Scientist: How does an antibody hold a patch of glycine, alanine and cysteine, with little side chain to grasp and charged residues all around? That is the problem posed by this HMA domain-containing protein from Cytophagales.

The target is: MDKQIKFKTNVKCGACVAGITPAMDNLKAKHWEVDLTSPDRILTVQGEIKPEEIKAALDRSGYKGESI

The starting antibody Fv, numbered sequentially along each chain, is: VH: QVQLLESGGKLVKPGGSLRLSCAASGFTGSSYGDIWIRQAPGKGLEWISYINKDGSYTIYADSLMGRFTISRDNAKNSLYLQMNSLRTEDTAVYYCARDDLYYNSGSGPSPYSRHWGQGTLVTVSS VL: DIVMTQSPLSLPVTPGEPASISCRSSQSDDDGDGVDELEWYLQKPGQSPQLLIYLASRRASGVPDRFSGSGSGTDFTLKISRVEAEDAGVYYCMQYDDLRQTFGGGTKVEIK

Colleague: Every structure and binding outcome here is computed rather than measured. We compare each mutant with the baseline, the best design so far.

Scientist: Suppose I claim light-chain L55F+R58L makes a better binder. Do you agree?

Colleague: No, it is predicted to bind worse. In CDR-L2, L55 rests on target A15, while R58 grazes target A18 and G19. The mutant has no reliable pose. Phenylalanine may crowd that helix, but either change could be responsible.

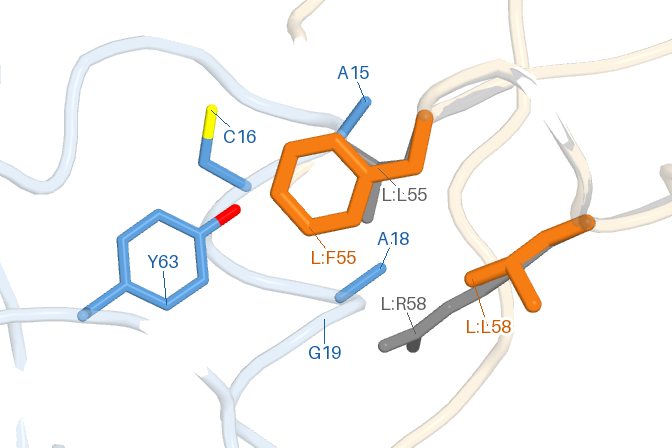
Light-chain L55F+R58L laid onto the earlier pose near target A15, A18 and G19, with old side chains gray, new ones orange and target residues blue. Only one of the repeated predictions is pictured each time, with dashes for its possible hydrogen bonds; only those that persist from model to model count as bonds in the text.

Scientist: Would heavy-chain Y32D+Y57S with light-chain V35F strengthen the grip?

Colleague: No, the predicted grip weakens, and the pose becomes uncertain. Heavy-chain Y32 covers target V17 and L36, heavy-chain Y57 meets target T37, and light-chain V35 lies against target G62 and Y63. Replacing two rings with small polar groups plausibly costs packing, though no change is tested alone here.

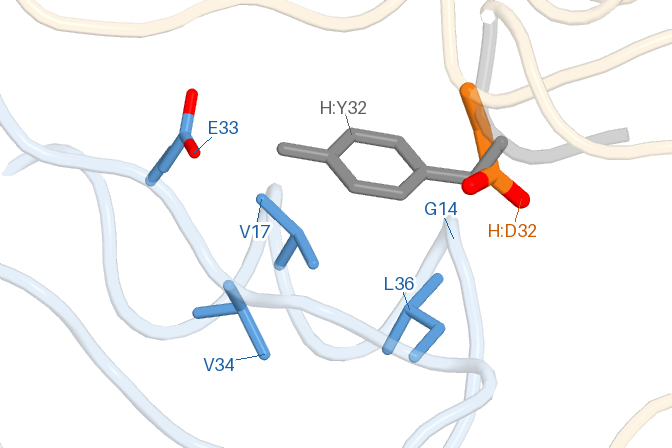
Heavy-chain Y32D near target V17 and L36.

Scientist: Is heavy-chain Y32W alone stronger or weaker?

Colleague: Weaker in the prediction, again without a dependable pose. Tryptophan keeps an aromatic ring, so the spot beside target V17 and L36 seems to need tyrosine's particular size or shape.

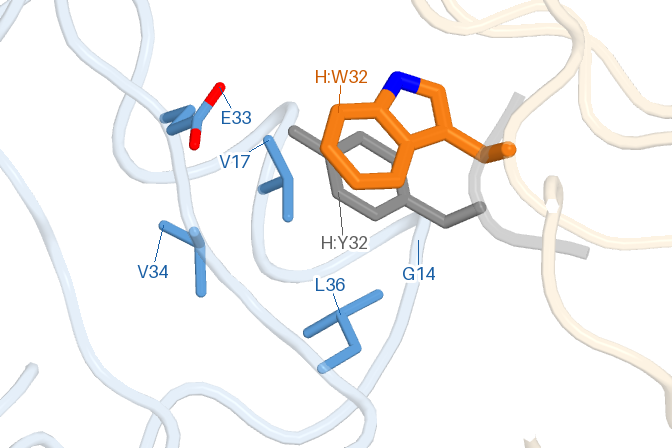
Heavy-chain Y32W near target G14, V17 and L36.

Scientist: Would you expect heavy-chain P109N to destabilise the complex?

Colleague: No, it is predicted to stabilise it, and joins the baseline. Neither residue touches the target consistently, so contacts don't explain this. Removing proline's backbone restraint might help CDR-H3 settle.

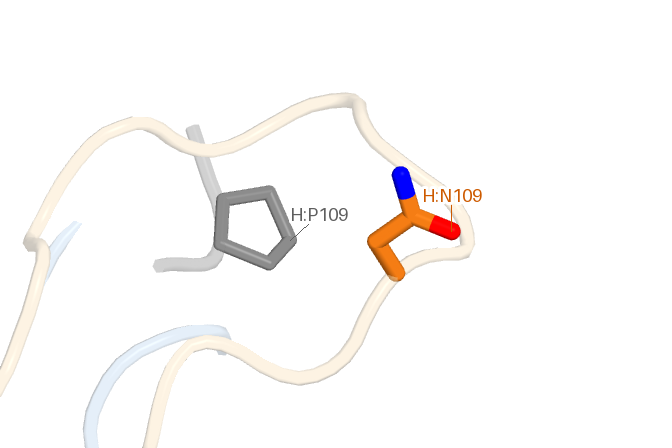
Heavy-chain P109N, with the old binder laid onto the new pose and no target residue close enough to draw.

Scientist: Could heavy-chain Y103I+S105N boost affinity?

Colleague: Yes, predicted affinity rises, and both changes carry forward. Isoleucine keeps tyrosine's contact with target W32 and adds target T21, while N105 just brushes target D25. Between them, heavy-chain N104 gains hydrogen bonds to target D25 and H31. The loop may sit better, though the credit can't be divided.

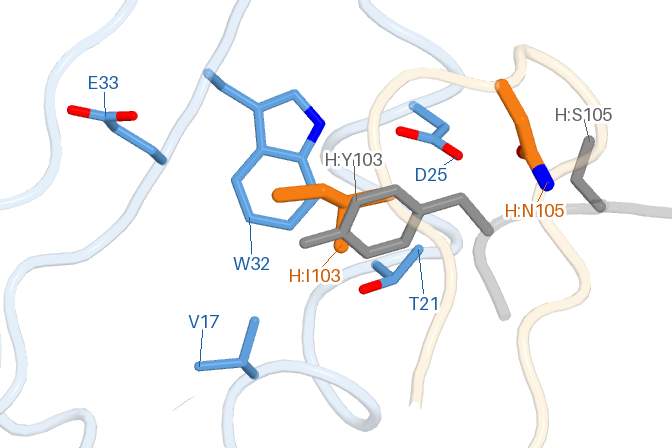
Heavy-chain Y103I+S105N near target T21, D25 and W32.

Scientist: Say I claim heavy-chain Y57N+S110G with light-chain Y96L binds better.

Colleague: I disagree; modelled binding is worse. Heavy-chain Y57 and S110 touch target T37 and T21 respectively, and light-chain Y96 touches target C13. The smaller replacements lose all these contacts. Heavy-chain N104 also releases target H31 and W32, and a new contact between light-chain R58 and target G19 apparently can't compensate.

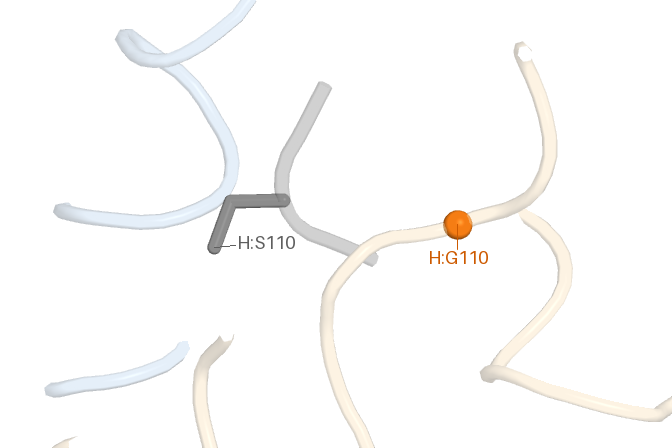
Heavy-chain S110G, with the old binder laid onto the new pose and no target residue within drawing range.

Scientist: Would heavy-chain N109P with light-chain G32W+Y96W tighten the hold?

Colleague: No, it is predicted to be far weaker. Light-chain W32 reaches target N10, W96 still meets target C13, and the restored proline skims target D25. But heavy-chain I103 leaves target W32, and heavy-chain N104 loses its bonds to target D25 and H31. Proline may again hinder the loop, though the tryptophans could contribute.

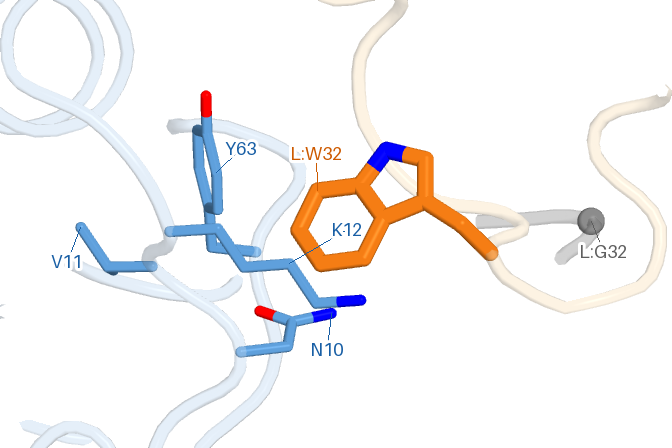
Light-chain G32W near target N10 and K12, with the old binder laid onto the new pose.

Scientist: Is heavy-chain N105R with light-chain D33N+Y96F stronger or weaker?

Colleague: Weaker, as computed. R105 bonds to target D25 through its backbone, and F96 keeps target C13. However, light-chain position 33 loses its faint contacts with target N10, G62 and K64, and heavy-chain N104 leaves target H31. Removing a negative charge near lysine might matter, but it isn't isolated.

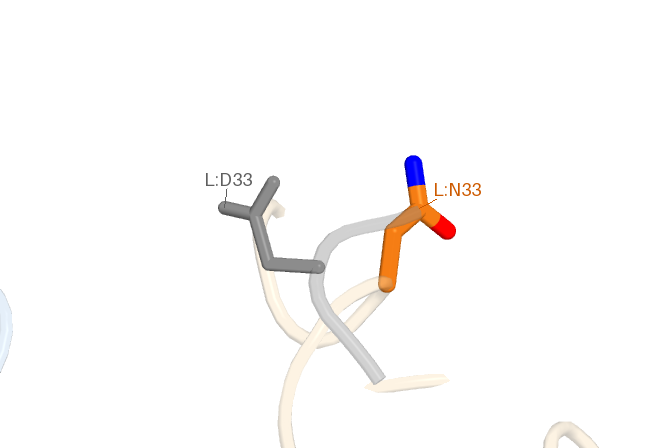
Light-chain D33N, with the old binder laid onto the new pose and no target residue near enough to show.

Scientist: Would heavy-chain S110V destabilise the complex?

Colleague: Yes, the predicted complex is less stable. Valine still meets target T21, but heavy-chain N104 loses contact with target H31 and W32. Since the mutant with glycine here also disturbs N104, serine may help shape the loop.

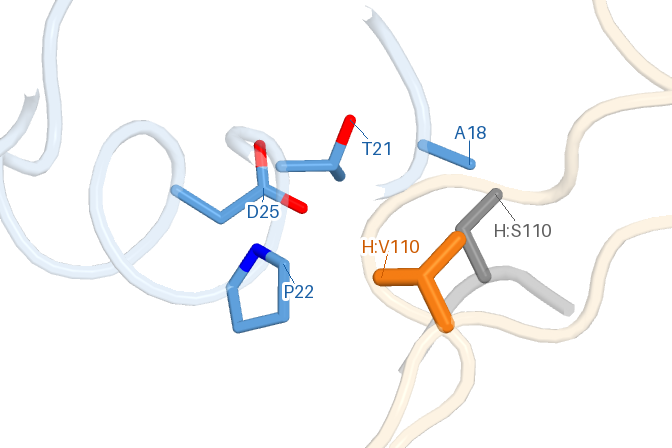
Heavy-chain S110V near target A18, T21, P22 and D25.

Scientist: Could light-chain G32W+G34M raise affinity?

Colleague: Yes, it is expected to, and both changes enter the baseline. Neither glycine has a lasting contact, nor does the methionine. The tryptophan now spreads across target K8, T9, N10, K64, G65 and E66, with a backbone hydrogen bond to N10. That broad cover may outweigh heavy-chain N104 losing target D25 and H31. G32W reaches only N10 in its earlier combination, so context seems important, and M34 could help indirectly.

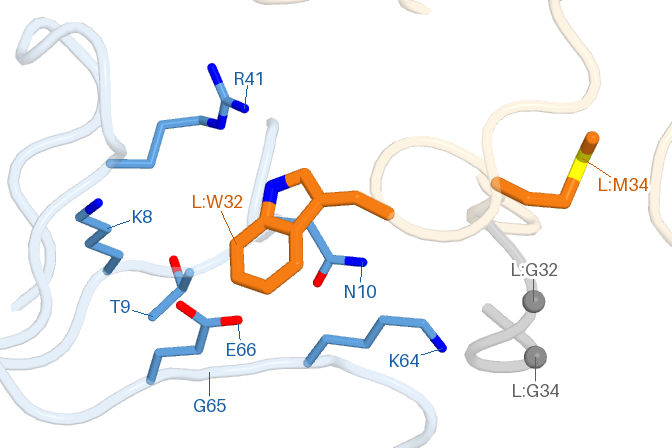
Light-chain G32W+G34M near target K8, N10, K64 and E66, with the old binder laid onto the new pose.

Scientist: My claim is that light-chain L99F improves binding. Agree?

Colleague: No, it is predicted to bind worse. Leucine in CDR-L3 nestles against target L36 and T37, whereas phenylalanine meets target R41 instead. Heavy-chain Y57 and Y112 also lose target T37 and A18 respectively, suggesting that the ring shifts the fit.

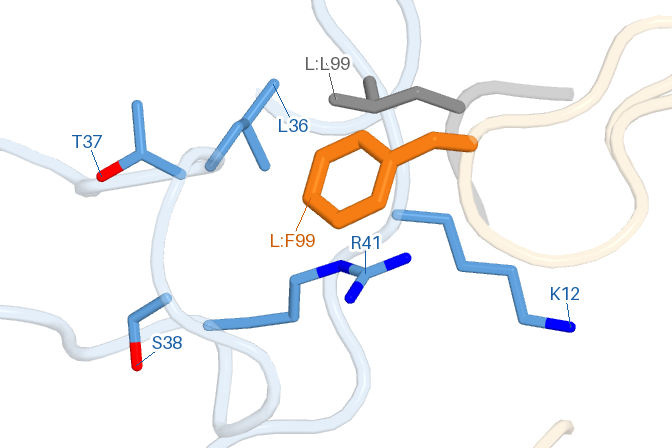
Light-chain L99F near target L36, T37 and R41.

Scientist: Would heavy-chain S107P strengthen the grip?

Colleague: No, predicted binding stays roughly level, so the baseline keeps serine. It only grazes target D25, and proline makes no regular contact, so little seems to be at stake.

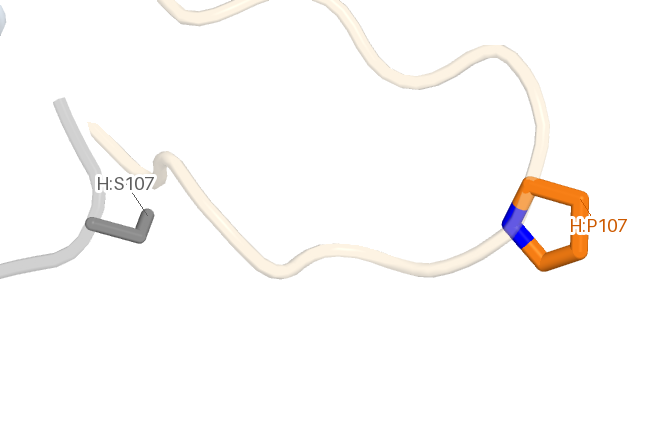
Heavy-chain S107P, with the old binder laid onto the new pose and no target residue close enough to draw.

Scientist: Is heavy-chain Y112G stronger or weaker?

Colleague: Far weaker in the prediction, with no trustworthy pose. The tyrosine lies over target G14, A15 and A18. Such small residues let a ring approach the helix closely, and glycine presumably leaves that surface bare.

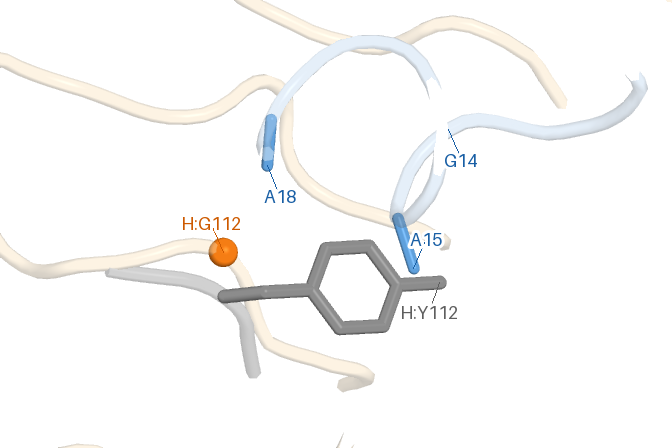
Heavy-chain Y112G near target G14, A15 and A18.

Scientist: Would you expect light-chain E37M to destabilise the complex?

Colleague: Yes, modelled stability falls. Methionine keeps glutamate's contacts with target C13 and C16 and adds target K12. Light-chain D33 even gains a salt bridge to K12, so the contacts don't explain the decline. This spot may prefer a polar group.

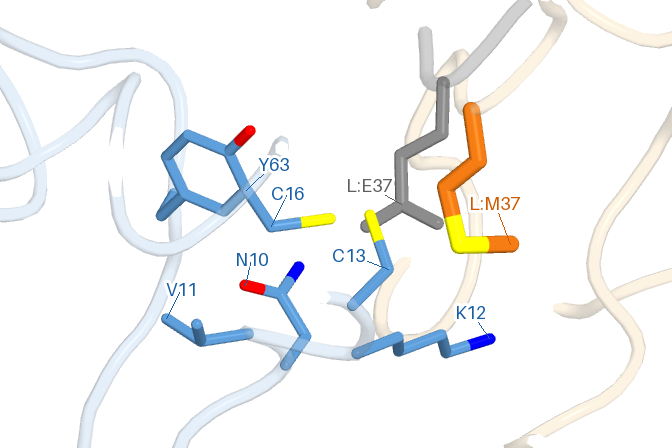
Light-chain E37M near target K12, C13 and C16.

Scientist: Could heavy-chain N105S with light-chain E37N+D98Q boost affinity?

Colleague: Yes, predicted affinity improves, and all three carry forward. Heavy-chain position 105 goes from no stable contact to a hydrogen bond with target D25, and heavy-chain N104 regains target D25 and H31. Light-chain N37 only skims the target cysteines, and Q98 gives up aspartate's salt bridge to target R41. The recovered hydrogen bonds may outweigh those losses, but no single change can take the credit.

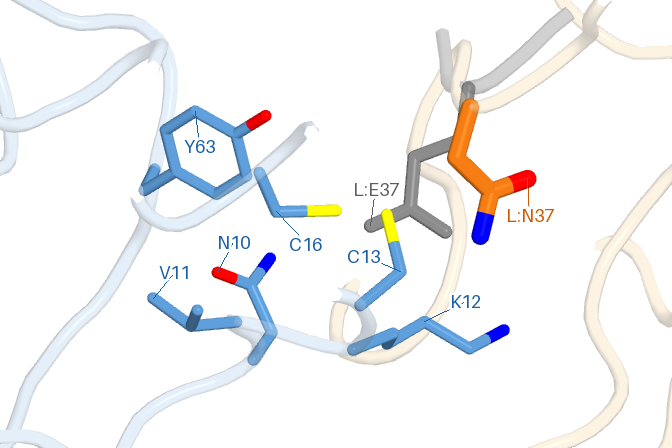
Light-chain E37N near target K12, C13 and C16.

Scientist: Which design is best overall?

Colleague: That last mutant, which has a confident pose and is predicted to bind far better than the start. It carries heavy-chain Y103I+P109N and light-chain G32W+G34M+E37N+D98Q, with heavy-chain S105 restored.

Its sequence is: VH: QVQLLESGGKLVKPGGSLRLSCAASGFTGSSYGDIWIRQAPGKGLEWISYINKDGSYTIYADSLMGRFTISRDNAKNSLYLQMNSLRTEDTAVYYCARDDLYINSGSGNSPYSRHWGQGTLVTVSS VL: DIVMTQSPLSLPVTPGEPASISCRSSQSDDDWDMVDNLEWYLQKPGQSPQLLIYLASRRASGVPDRFSGSGSGTDFTLKISRVEAEDAGVYYCMQYDQLRQTFGGGTKVEIK

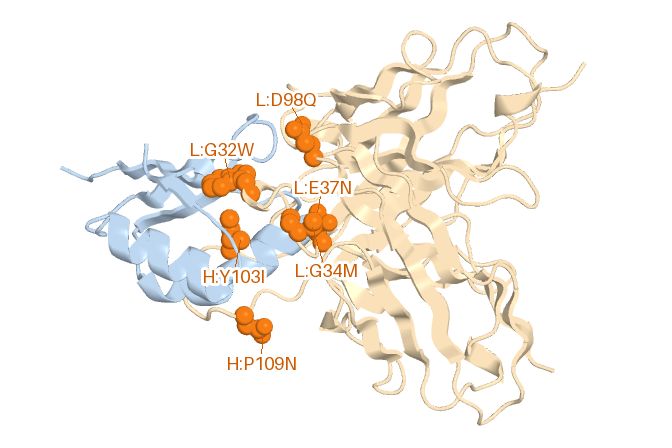
The whole final complex, with the target pale blue, the binder pale orange and side chains that differ from the start as orange spheres.

Scientist: So what does this target want from a binder?

Colleague: The predictions favor well-fitted tyrosines at heavy-chain 112, over target G14, A15 and A18, and at heavy-chain 32, against target V17 and L36. They favor leucine at light-chain 99 beside target L36 and T37 and, in the right context, tryptophan at light-chain 32 across the target's strands.

In heavy-chain CDR-H3, the preferred design sets I103 against target W32 and S110 against target T21, while polar N104 and S105 join backbone groups in hydrogen bonding around target D25 and H31. Light-chain 37 appears to suit a polar side chain, with no charge required.

The predictions argue against stripping the ring from heavy-chain 112, enlarging heavy-chain 32 or light-chain 99, and placing proline at heavy-chain 109, valine at heavy-chain 110 or methionine at light-chain 37.